# Tuning a minibinder against the HigA antidote protein

The target is a bacterial HigA family addiction module antidote protein, possibly a single domain of it. The binder is an 83-residue helical miniprotein.

Target sequence: MHRFPGNFAIKVHPGDVLREMLDEIHLSQAELARHLNVDPSKINEICRRKRGISAEMAVLLGRAFNVSPGTWLNLQKNWELSQVKPSVAKRTKPLAILAGRG

Starting design: ESVEEKIERLKKMLKIEQKAAMKQLAKDTGIPLKEIEEAMKDVRAELDKRLEEAVRENPGIEDGDVLDALMKAFKAELIKFAQ

Backbone model:
């Protein structure tokens, strides 16, 4: 990879961050799931990047880690945007009726 | 929310954002995450102190204003480390 250009966008899956947080405090995925009263498979799938963070999960994780739900949702949003192919945006133009002839 | 509760909450939010940034750097450069975390340890401590000072000086400061400023500083230090 070419060396860093001096600015970077954070695009990692929120599950990557959750795994690191759990490792740091020595809490297992099963223990977290019990604390949140959710199926352990949901936590496992998030940590394996197979499931995103829903609004409900963001609230639960926010309470557990004493942060706003937006902290987790912003990570999810950035990941989701990073997965959209650039060609998708090129297929659509601004609505001419809203501003004038583009 | 008391000043101390706000500081605690914002530190937790900053920590999560910093973890995400370090994970991204590790992915982009191949540098082990543990190495990045160790290199940033003193920077993180300094930014925590700046967070405390900012909130105590202005208890009404917007979460985004302080977090964005501290994350800008943190990203700059990550870039310097990686160069």
């Amino acid at each position: 990879m070419h060396r860093f250009p001096g600015n970077f966008a954070i695009k990692v899956h929120p599950g990557d961050v959750l795994r690191e947080m759990l490792d740091e405090i020595h809490l297992s995925q099963a223990e977290l799931a019990r604390h949140l009263n959710v199926d352990p498979s949901k936590i496992n799938e998030i940590c394996r990047r197979k499931r995103g963070i829903s609004a409900e999960m963001a609230v639960l994780l926010g309470r557990a880690f004493n942060v706003s739900p937006g902290t987790w949702l912003n990570l999810q949003k950035n990941w989701e945007l990073s997965q959209v192919k650039p060609s998708v945006a090129k297929r659509t133009k601004p609505l001419a009726i809203l501003a004038g002839r583009g | 929310e008391s000043v101390e509760e706000k500081i605690e909450r914002l530190k937790k939010m900053l920590k999560i954002e910093q973890k995400a940034a370090m994970k991204q750097l590790a992915k982009d450069t191949g540098i082990p995450l543990k190495e990045i975390e160790e290199a940033m340890k003193d920077v993180r401590a300094e930014l925590d102190k700046r967070l405390e000072e900012a909130v105590r000086e202005n208890p009404g400061i917007e979460d985004g204003d302080v977090l964005d400023a501290l994350m800008k500083a943190f990203k700059a230090e990550l870039i310097k480390f990686a160069q």

All structures and changes in binding described here come from computation, and none from measurement.

The binder's first helix supplies most of the contacts. Its Ile16 sits against target Met21, Val67, Thr71 and Trp72, while its lysines reach acidic residues on a target helix. Binder Gln24 and the third helix meet a loop near the target's N-terminus, around target Phe8 and Ile10.

Each variant is compared with the reference, meaning the best design so far. Swaps always refer to binder residues.

## 1. Asp28Glu/Leu78Lys

Asp28, in the first helix, rests on target Phe4, and Leu78, in the third, on target Phe8. With Asp28Glu/Leu78Lys, predicted binding deteriorates sharply versus the reference. No reliable bound arrangement emerges. A charge beside target Phe8 may be costly, but either swap could be responsible.

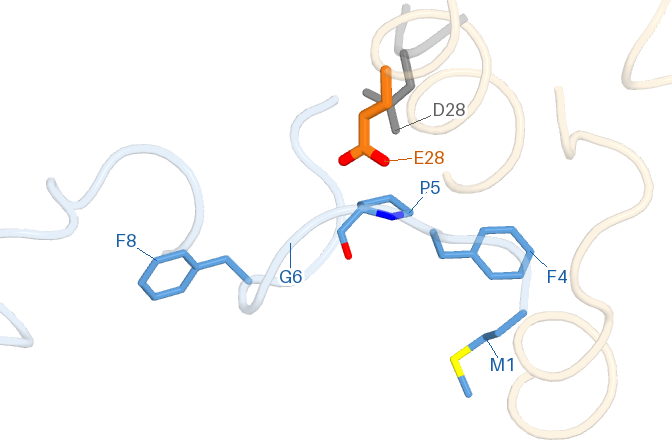
Asp28Glu near target Phe4 and Phe8, with the old side chain gray, the new one orange and target residues blue. Throughout, dashed lines are the polar contacts of just the one model drawn; a bond that most other predictions lack is treated as absent in the text.

## 2. Ala21Tyr

Ala21, in the first helix, lies against target Phe8 and Ile10. The binder bearing Ala21Tyr is predicted to engage the target far less tightly. It cannot be placed with confidence, suggesting that the ring needs more room than the target loop allows.

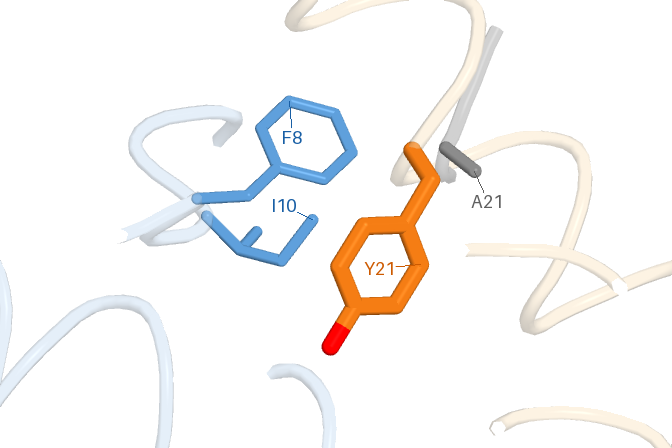
Ala21Tyr with target Phe8 and Ile10.

## 3. Leu33Phe

Leu33, in the second helix, leans on target Glu20. Per the model, Leu33Phe probably boosts affinity. The ring meets the same glutamate, while binder Lys19 leaves target Val17 and binder Glu37 comes near the like-charged target Glu24. These contacts do not explain the gain. The variant becomes the reference.

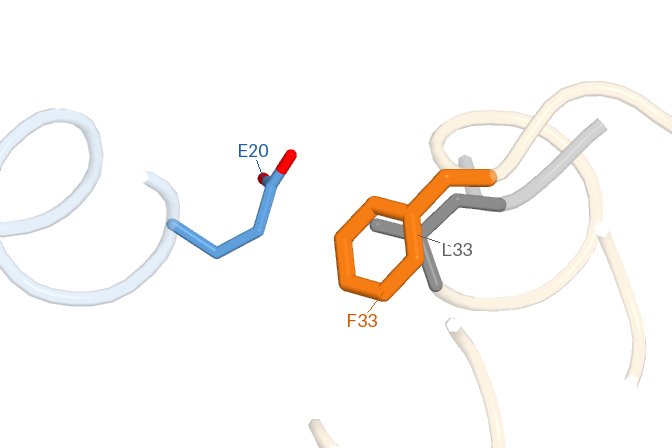
Leu33Phe with target Glu20.

## 4. Lys23Arg

Lys23, in the first helix, touches target Val12 and forms a salt bridge with target Glu20. Lys23Arg brings essentially no change in computed affinity. Arginine keeps both interactions and reaches target Asp16, so either long, positive side chain seems to serve. Lysine stays.

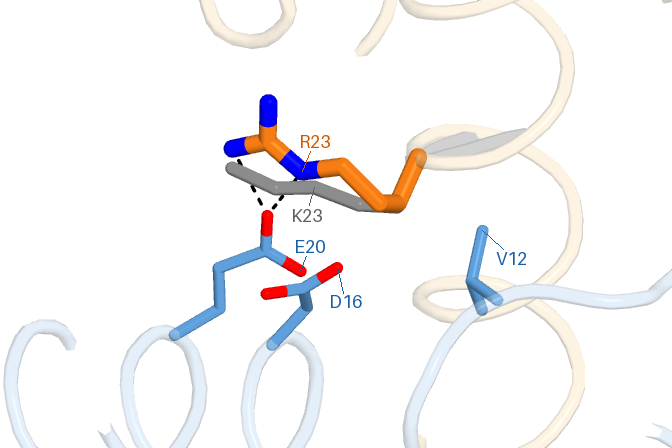
Lys23Arg with target Val12, Asp16 and Glu20.

## 5. Leu25Phe/Glu37Lys

Leu25, in the first helix, contacts target Phe4, while Glu37, in the second, sits near target Glu24. With Leu25Phe/Glu37Lys, predicted binding improves over the reference. Phe25 reaches both target Phe4 and Phe8, and Lys37 forms salt bridges with target Glu20 and Glu24. Added aromatic packing and turning repulsion into attraction could both help, though their shares are unknown. Both swaps are carried forward.

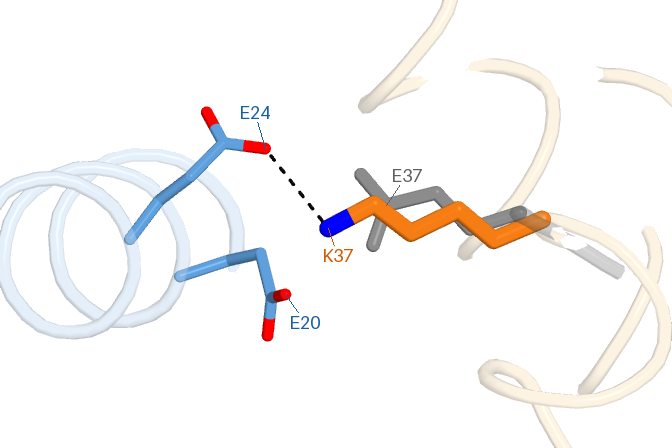
Glu37Lys with target Glu20 and Glu24.

## 6. Lys75Asn

Lys75, in the third helix, lies along target Phe8 and Ile10, hydrogen bonding to target Asn7 and the Phe8 backbone. The binder bearing Lys75Asn is expected to hold the target much less tightly. Only the packing against Phe8 survives, probably because asparagine is too short to reach the other partners.

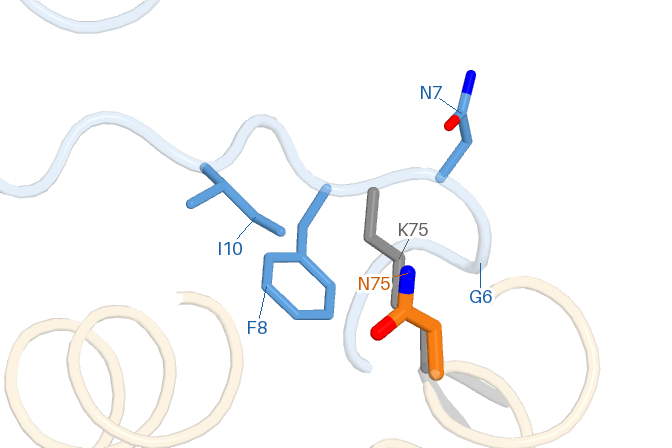
Lys75Asn with target Asn7, Phe8 and Ile10.

## 7. Phe33Leu

Phe33 rests on target Glu20, and this swap restores the original leucine. Per the model, Phe33Leu leaves affinity about the same. Leucine makes no lasting target contact, and nearby binder lysines change partners. The ring's earlier advantage apparently depends on its surroundings. The reference keeps Phe33.

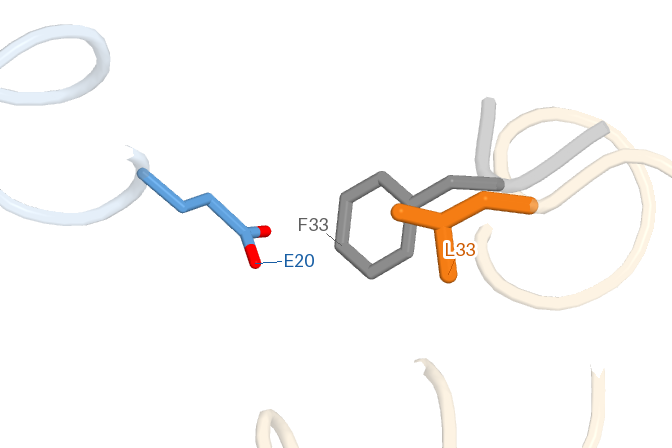
Phe33Leu with target Glu20.

## 8. Glu17Asp/Gln24Glu

In the first helix, Glu17 only grazes target Ile10, whereas Gln24 nestles into the target loop and hydrogen bonds to the backbone of Lys11 and Val12. Glu17Asp/Gln24Glu shows a large loss in computed affinity. Asp17 remains peripheral, and the binder's new Glu24 loses both hydrogen bonds and its contact with target Phe8. Glutamate lacks glutamine's hydrogen-donating amide, a plausible cause, although the swaps are not tested separately.

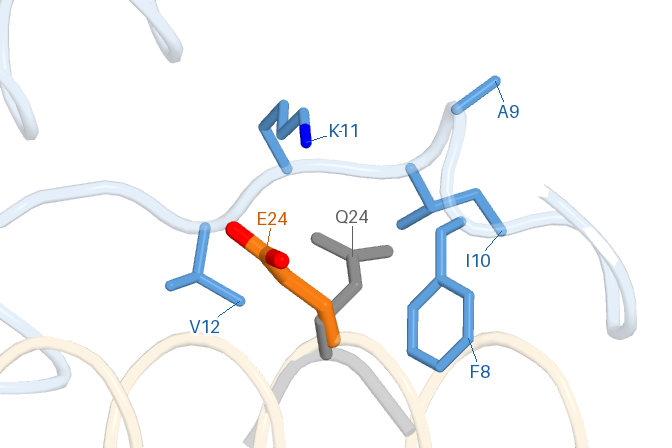
Gln24Glu with target Phe8, Ile10, Lys11 and Val12.

## 9. Ile16Phe

Ile16 occupies the largely hydrophobic patch of target Met21, Val67, Thr71 and Trp72. With Ile16Phe, modelled binding deteriorates greatly. The ring also reaches target Val17 and Leu75, but binder Met13 loses target Val67. The extra bulk may shift the helix: touching more residues need not mean fitting better.

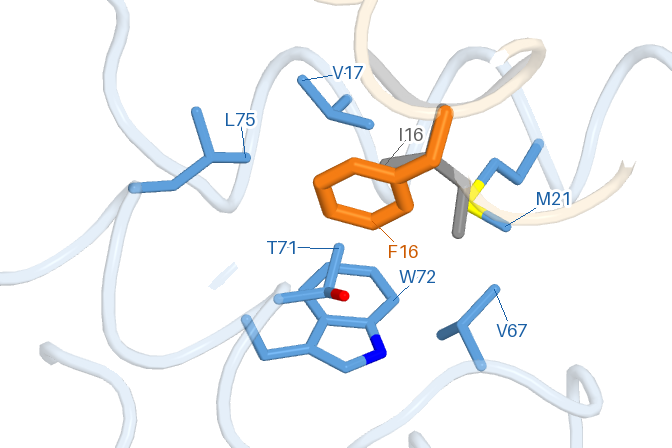
Ile16Phe with target Val17, Met21, Val67, Thr71, Trp72 and Leu75.

## 10. Lys12Tyr/Ile16Ser

Lys12, in the first helix, brushes target Phe65, Asn66 and Val67, beside the patch Ile16 fills. The binder bearing Lys12Tyr/Ile16Ser is predicted to bind far more weakly. No dependable complex is found. Small, polar serine would leave the patch poorly filled, though the tyrosine may also contribute.

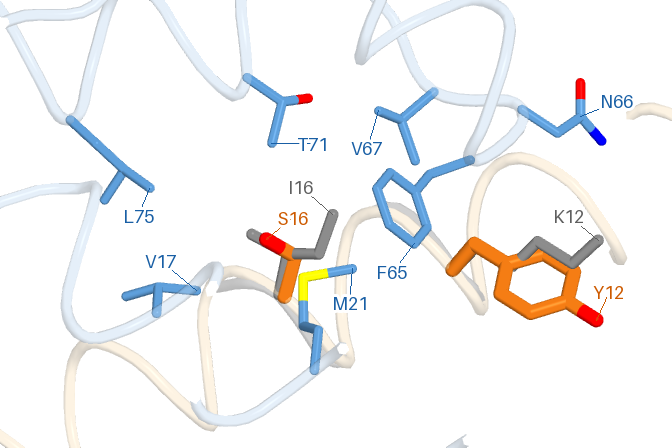
Lys12Tyr/Ile16Ser laid onto the earlier design's pose, near target Met21, Phe65, Asn66 and Val67.

## 11. Met13Tyr

Met13, in the first helix, sits against target Val67. Per the model, Met13Tyr lowers affinity considerably. Tyrosine contacts target Thr71 instead, perhaps because a rigid ring cannot settle against the valine as flexible methionine does.

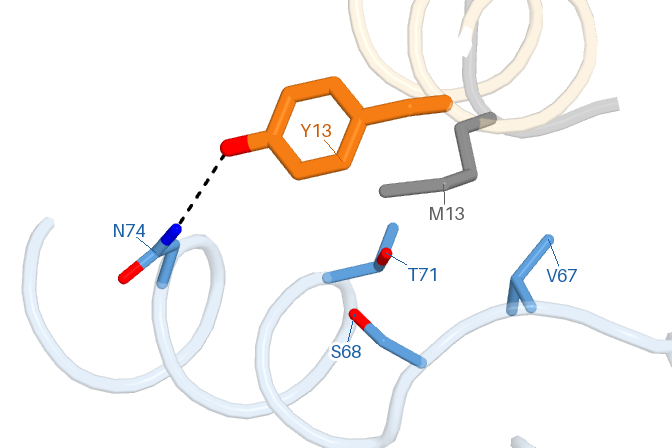
Met13Tyr with target Val67 and Thr71.

## 12. Gln83Arg

Gln83, the binder's C-terminal residue, has no persistent target contact. Gln83Arg yields no real change in predicted affinity. Arginine finds no stable partner either, as might be expected at a loose chain end. The swap is not kept.

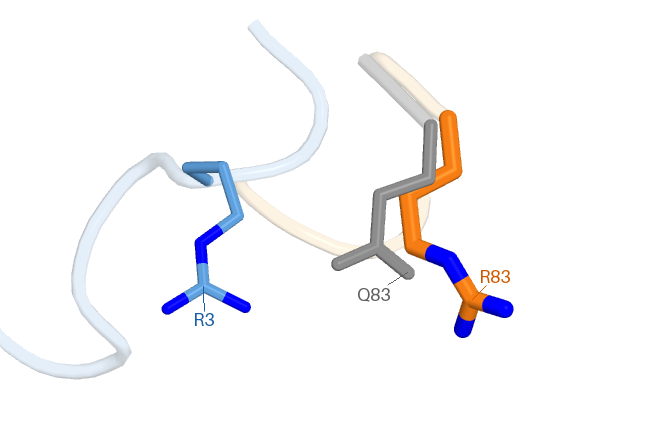
Gln83Arg with target Arg3.

## 13. Lys75Tyr

Lys75 both packs against and hydrogen bonds to the target loop. With Lys75Tyr, predicted binding falls steeply. Tyrosine still touches target Phe8 and Ile10, but the hydrogen bonds vanish and binder Ile79 leaves target Gly6. Asparagine also loses those bonds, which suggests that lysine's amino tip and reach matter.

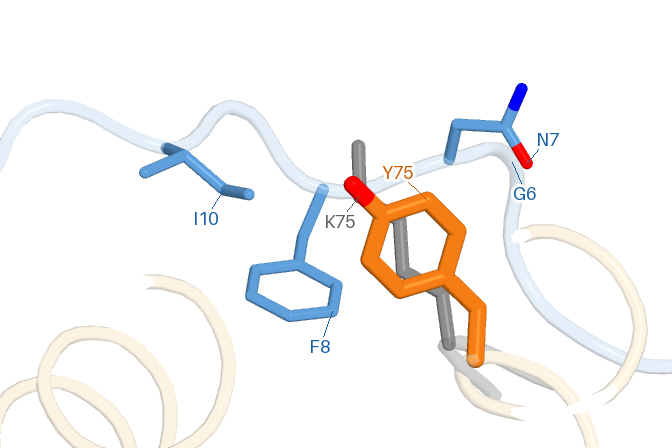
Lys75Tyr with target Gly6, Asn7, Phe8 and Ile10.

## 14. Lys15Arg

Lys15, in the first helix, forms a salt bridge with target Glu24. The binder bearing Lys15Arg is expected to bind about as tightly as the reference. Arginine holds no consistent contact, so this bridge seems dispensable, perhaps because binder Lys19 and Lys37 pair with the same glutamate. Lysine stays.

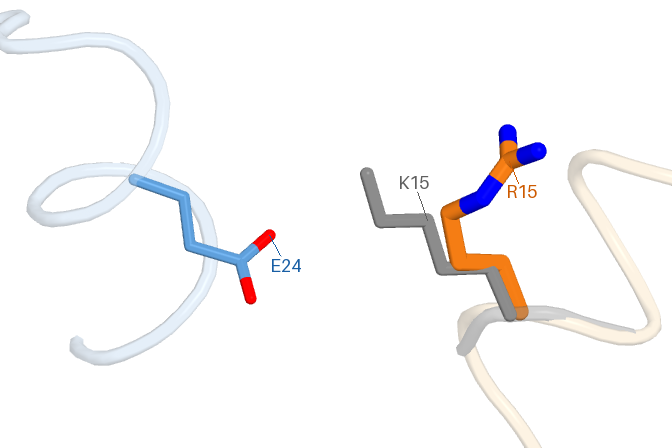
Lys15Arg with target Glu24.

## 15. Ala21Val

In the current reference, Ala21 touches target Ile10. Per the model, Ala21Val cuts affinity sharply. Valine adds contact with target Phe8, but binder Leu78 loses that ring, and binder Lys75 loses its backbone hydrogen bond and its contact with Ile10. Even modest bulk appears to wedge the loop away from the third helix, consistent with the tyrosine result.

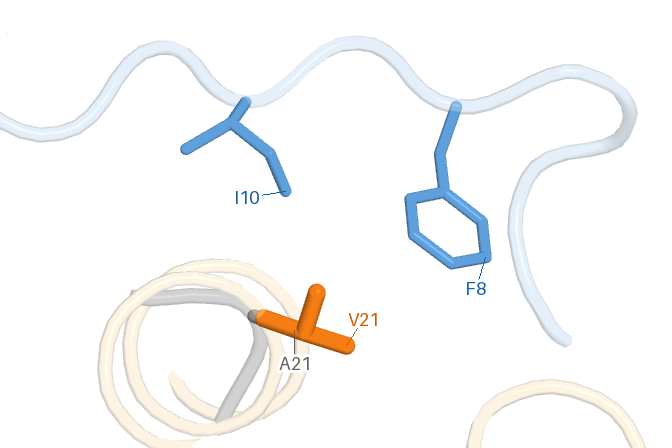
Ala21Val with target Phe8 and Ile10.

## 16. Met71Leu/Gln83Glu

Met71, in the third helix, skims target Ile10, and Gln83 has no regular partner. Met71Leu/Gln83Glu leaves computed affinity roughly unchanged. Leu71 also skims Ile10 and Glu83 stays unengaged, suggesting that both positions are marginal. Neither swap is kept.

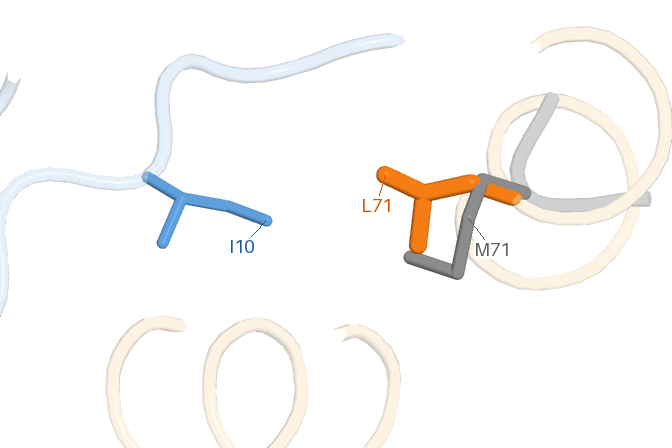
Met71Leu with target Ile10.

## 17. Lys19Arg/Ala20Gly

In the first helix, Lys19 lies across target Val17, Glu20 and Met21 and pairs with target Glu24. Ala20 lightly touches target Ile10, Val12, Val17 and Leu75. With Lys19Arg/Ala20Gly, predicted binding deteriorates severely. Arginine keeps the salt bridge but loses Val17, and glycine no longer reaches Leu75. Glycine may also loosen the helix, but the two effects cannot be separated.

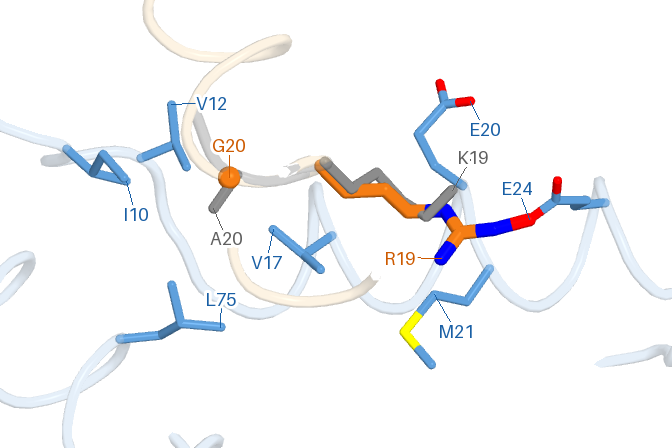
Lys19Arg/Ala20Gly with target Val17, Glu20, Met21, Glu24 and Leu75.

## 18. Lys19Val

Lys19 offers a hydrocarbon stem to target Val17, Glu20 and Met21, and a charge to target Glu24. The binder bearing Lys19Val is predicted to engage the target more tightly. Valine keeps Val17 and Glu20 and gives up the salt bridge, while binder Lys15 now packs against Met21 and binder Lys37 against Glu24. A compact nonpolar group may suit target Val17 and leave room for these lysines. This variant becomes the reference.

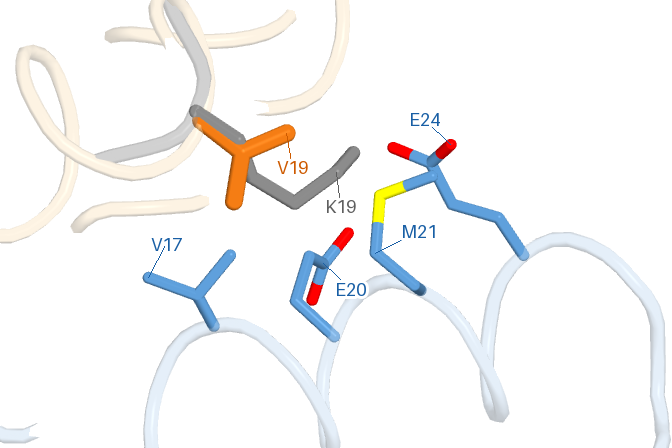
Lys19Val with target Val17, Glu20, Met21 and Glu24.

## 19. Ala20Leu

Ala20 makes only glancing contact with target Ile10, Val12, Val17 and Leu75. Per the model, Ala20Leu lowers affinity by a wide margin. Leucine presses against the last three, but binder Ala21 and Lys75 lose target Ile10, and Lys75 also loses target Phe8. Filling this space seems to displace the neighboring loop contacts.

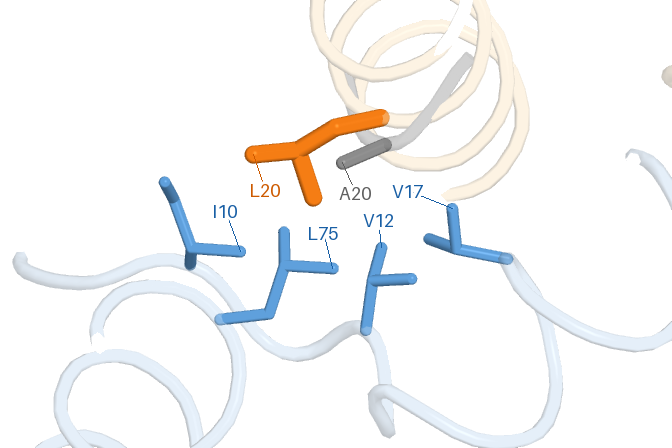
Ala20Leu with target Ile10, Val12, Val17 and Leu75.

## What this target wants from a binder

The best design is variant 18, carrying Lys19Val/Leu25Phe/Leu33Phe/Glu37Lys. It is predicted to bind far better than the starting design, with a confidently modelled interface.

Final sequence: ESVEEKIERLKKMLKIEQVAAMKQFAKDTGIPFKEIKEAMKDVRAELDKRLEEAVRENPGIEDGDVLDALMKAFKAELIKFAQ

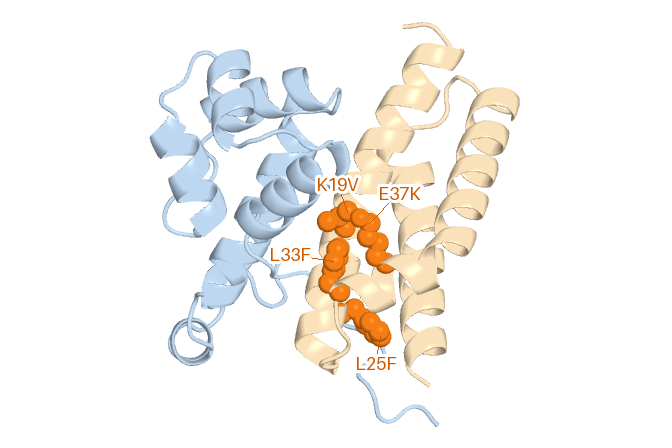
The final complex, with the target pale blue, the binder pale orange and side chains that differ from the start as orange spheres.

Against the hydrophobic patch around target Met21 and Val67, the predictions favor medium-sized nonpolar side chains: binder Ile16 and Met13, with compact Val19 nearby. Along the target loop, they favor binder Gln24 and Lys75, which combine packing with hydrogen bonding, and alanine at positions 20 and 21. Binder Phe25 and Leu78 cover target Phe8, and Lys37 complements target Glu20 and Glu24, though these three are tested only in paired swaps.

Binder positions 15 and 23 accept lysine or arginine, position 33 accepts leucine once Phe25 and Lys37 are present, and positions 71 and 83 tolerate the swaps tried. The predictions argue against aromatic rings at 13 and 16, extra bulk at 20 and 21, and replacements that give up the hydrogen bonds of Gln24 or Lys75.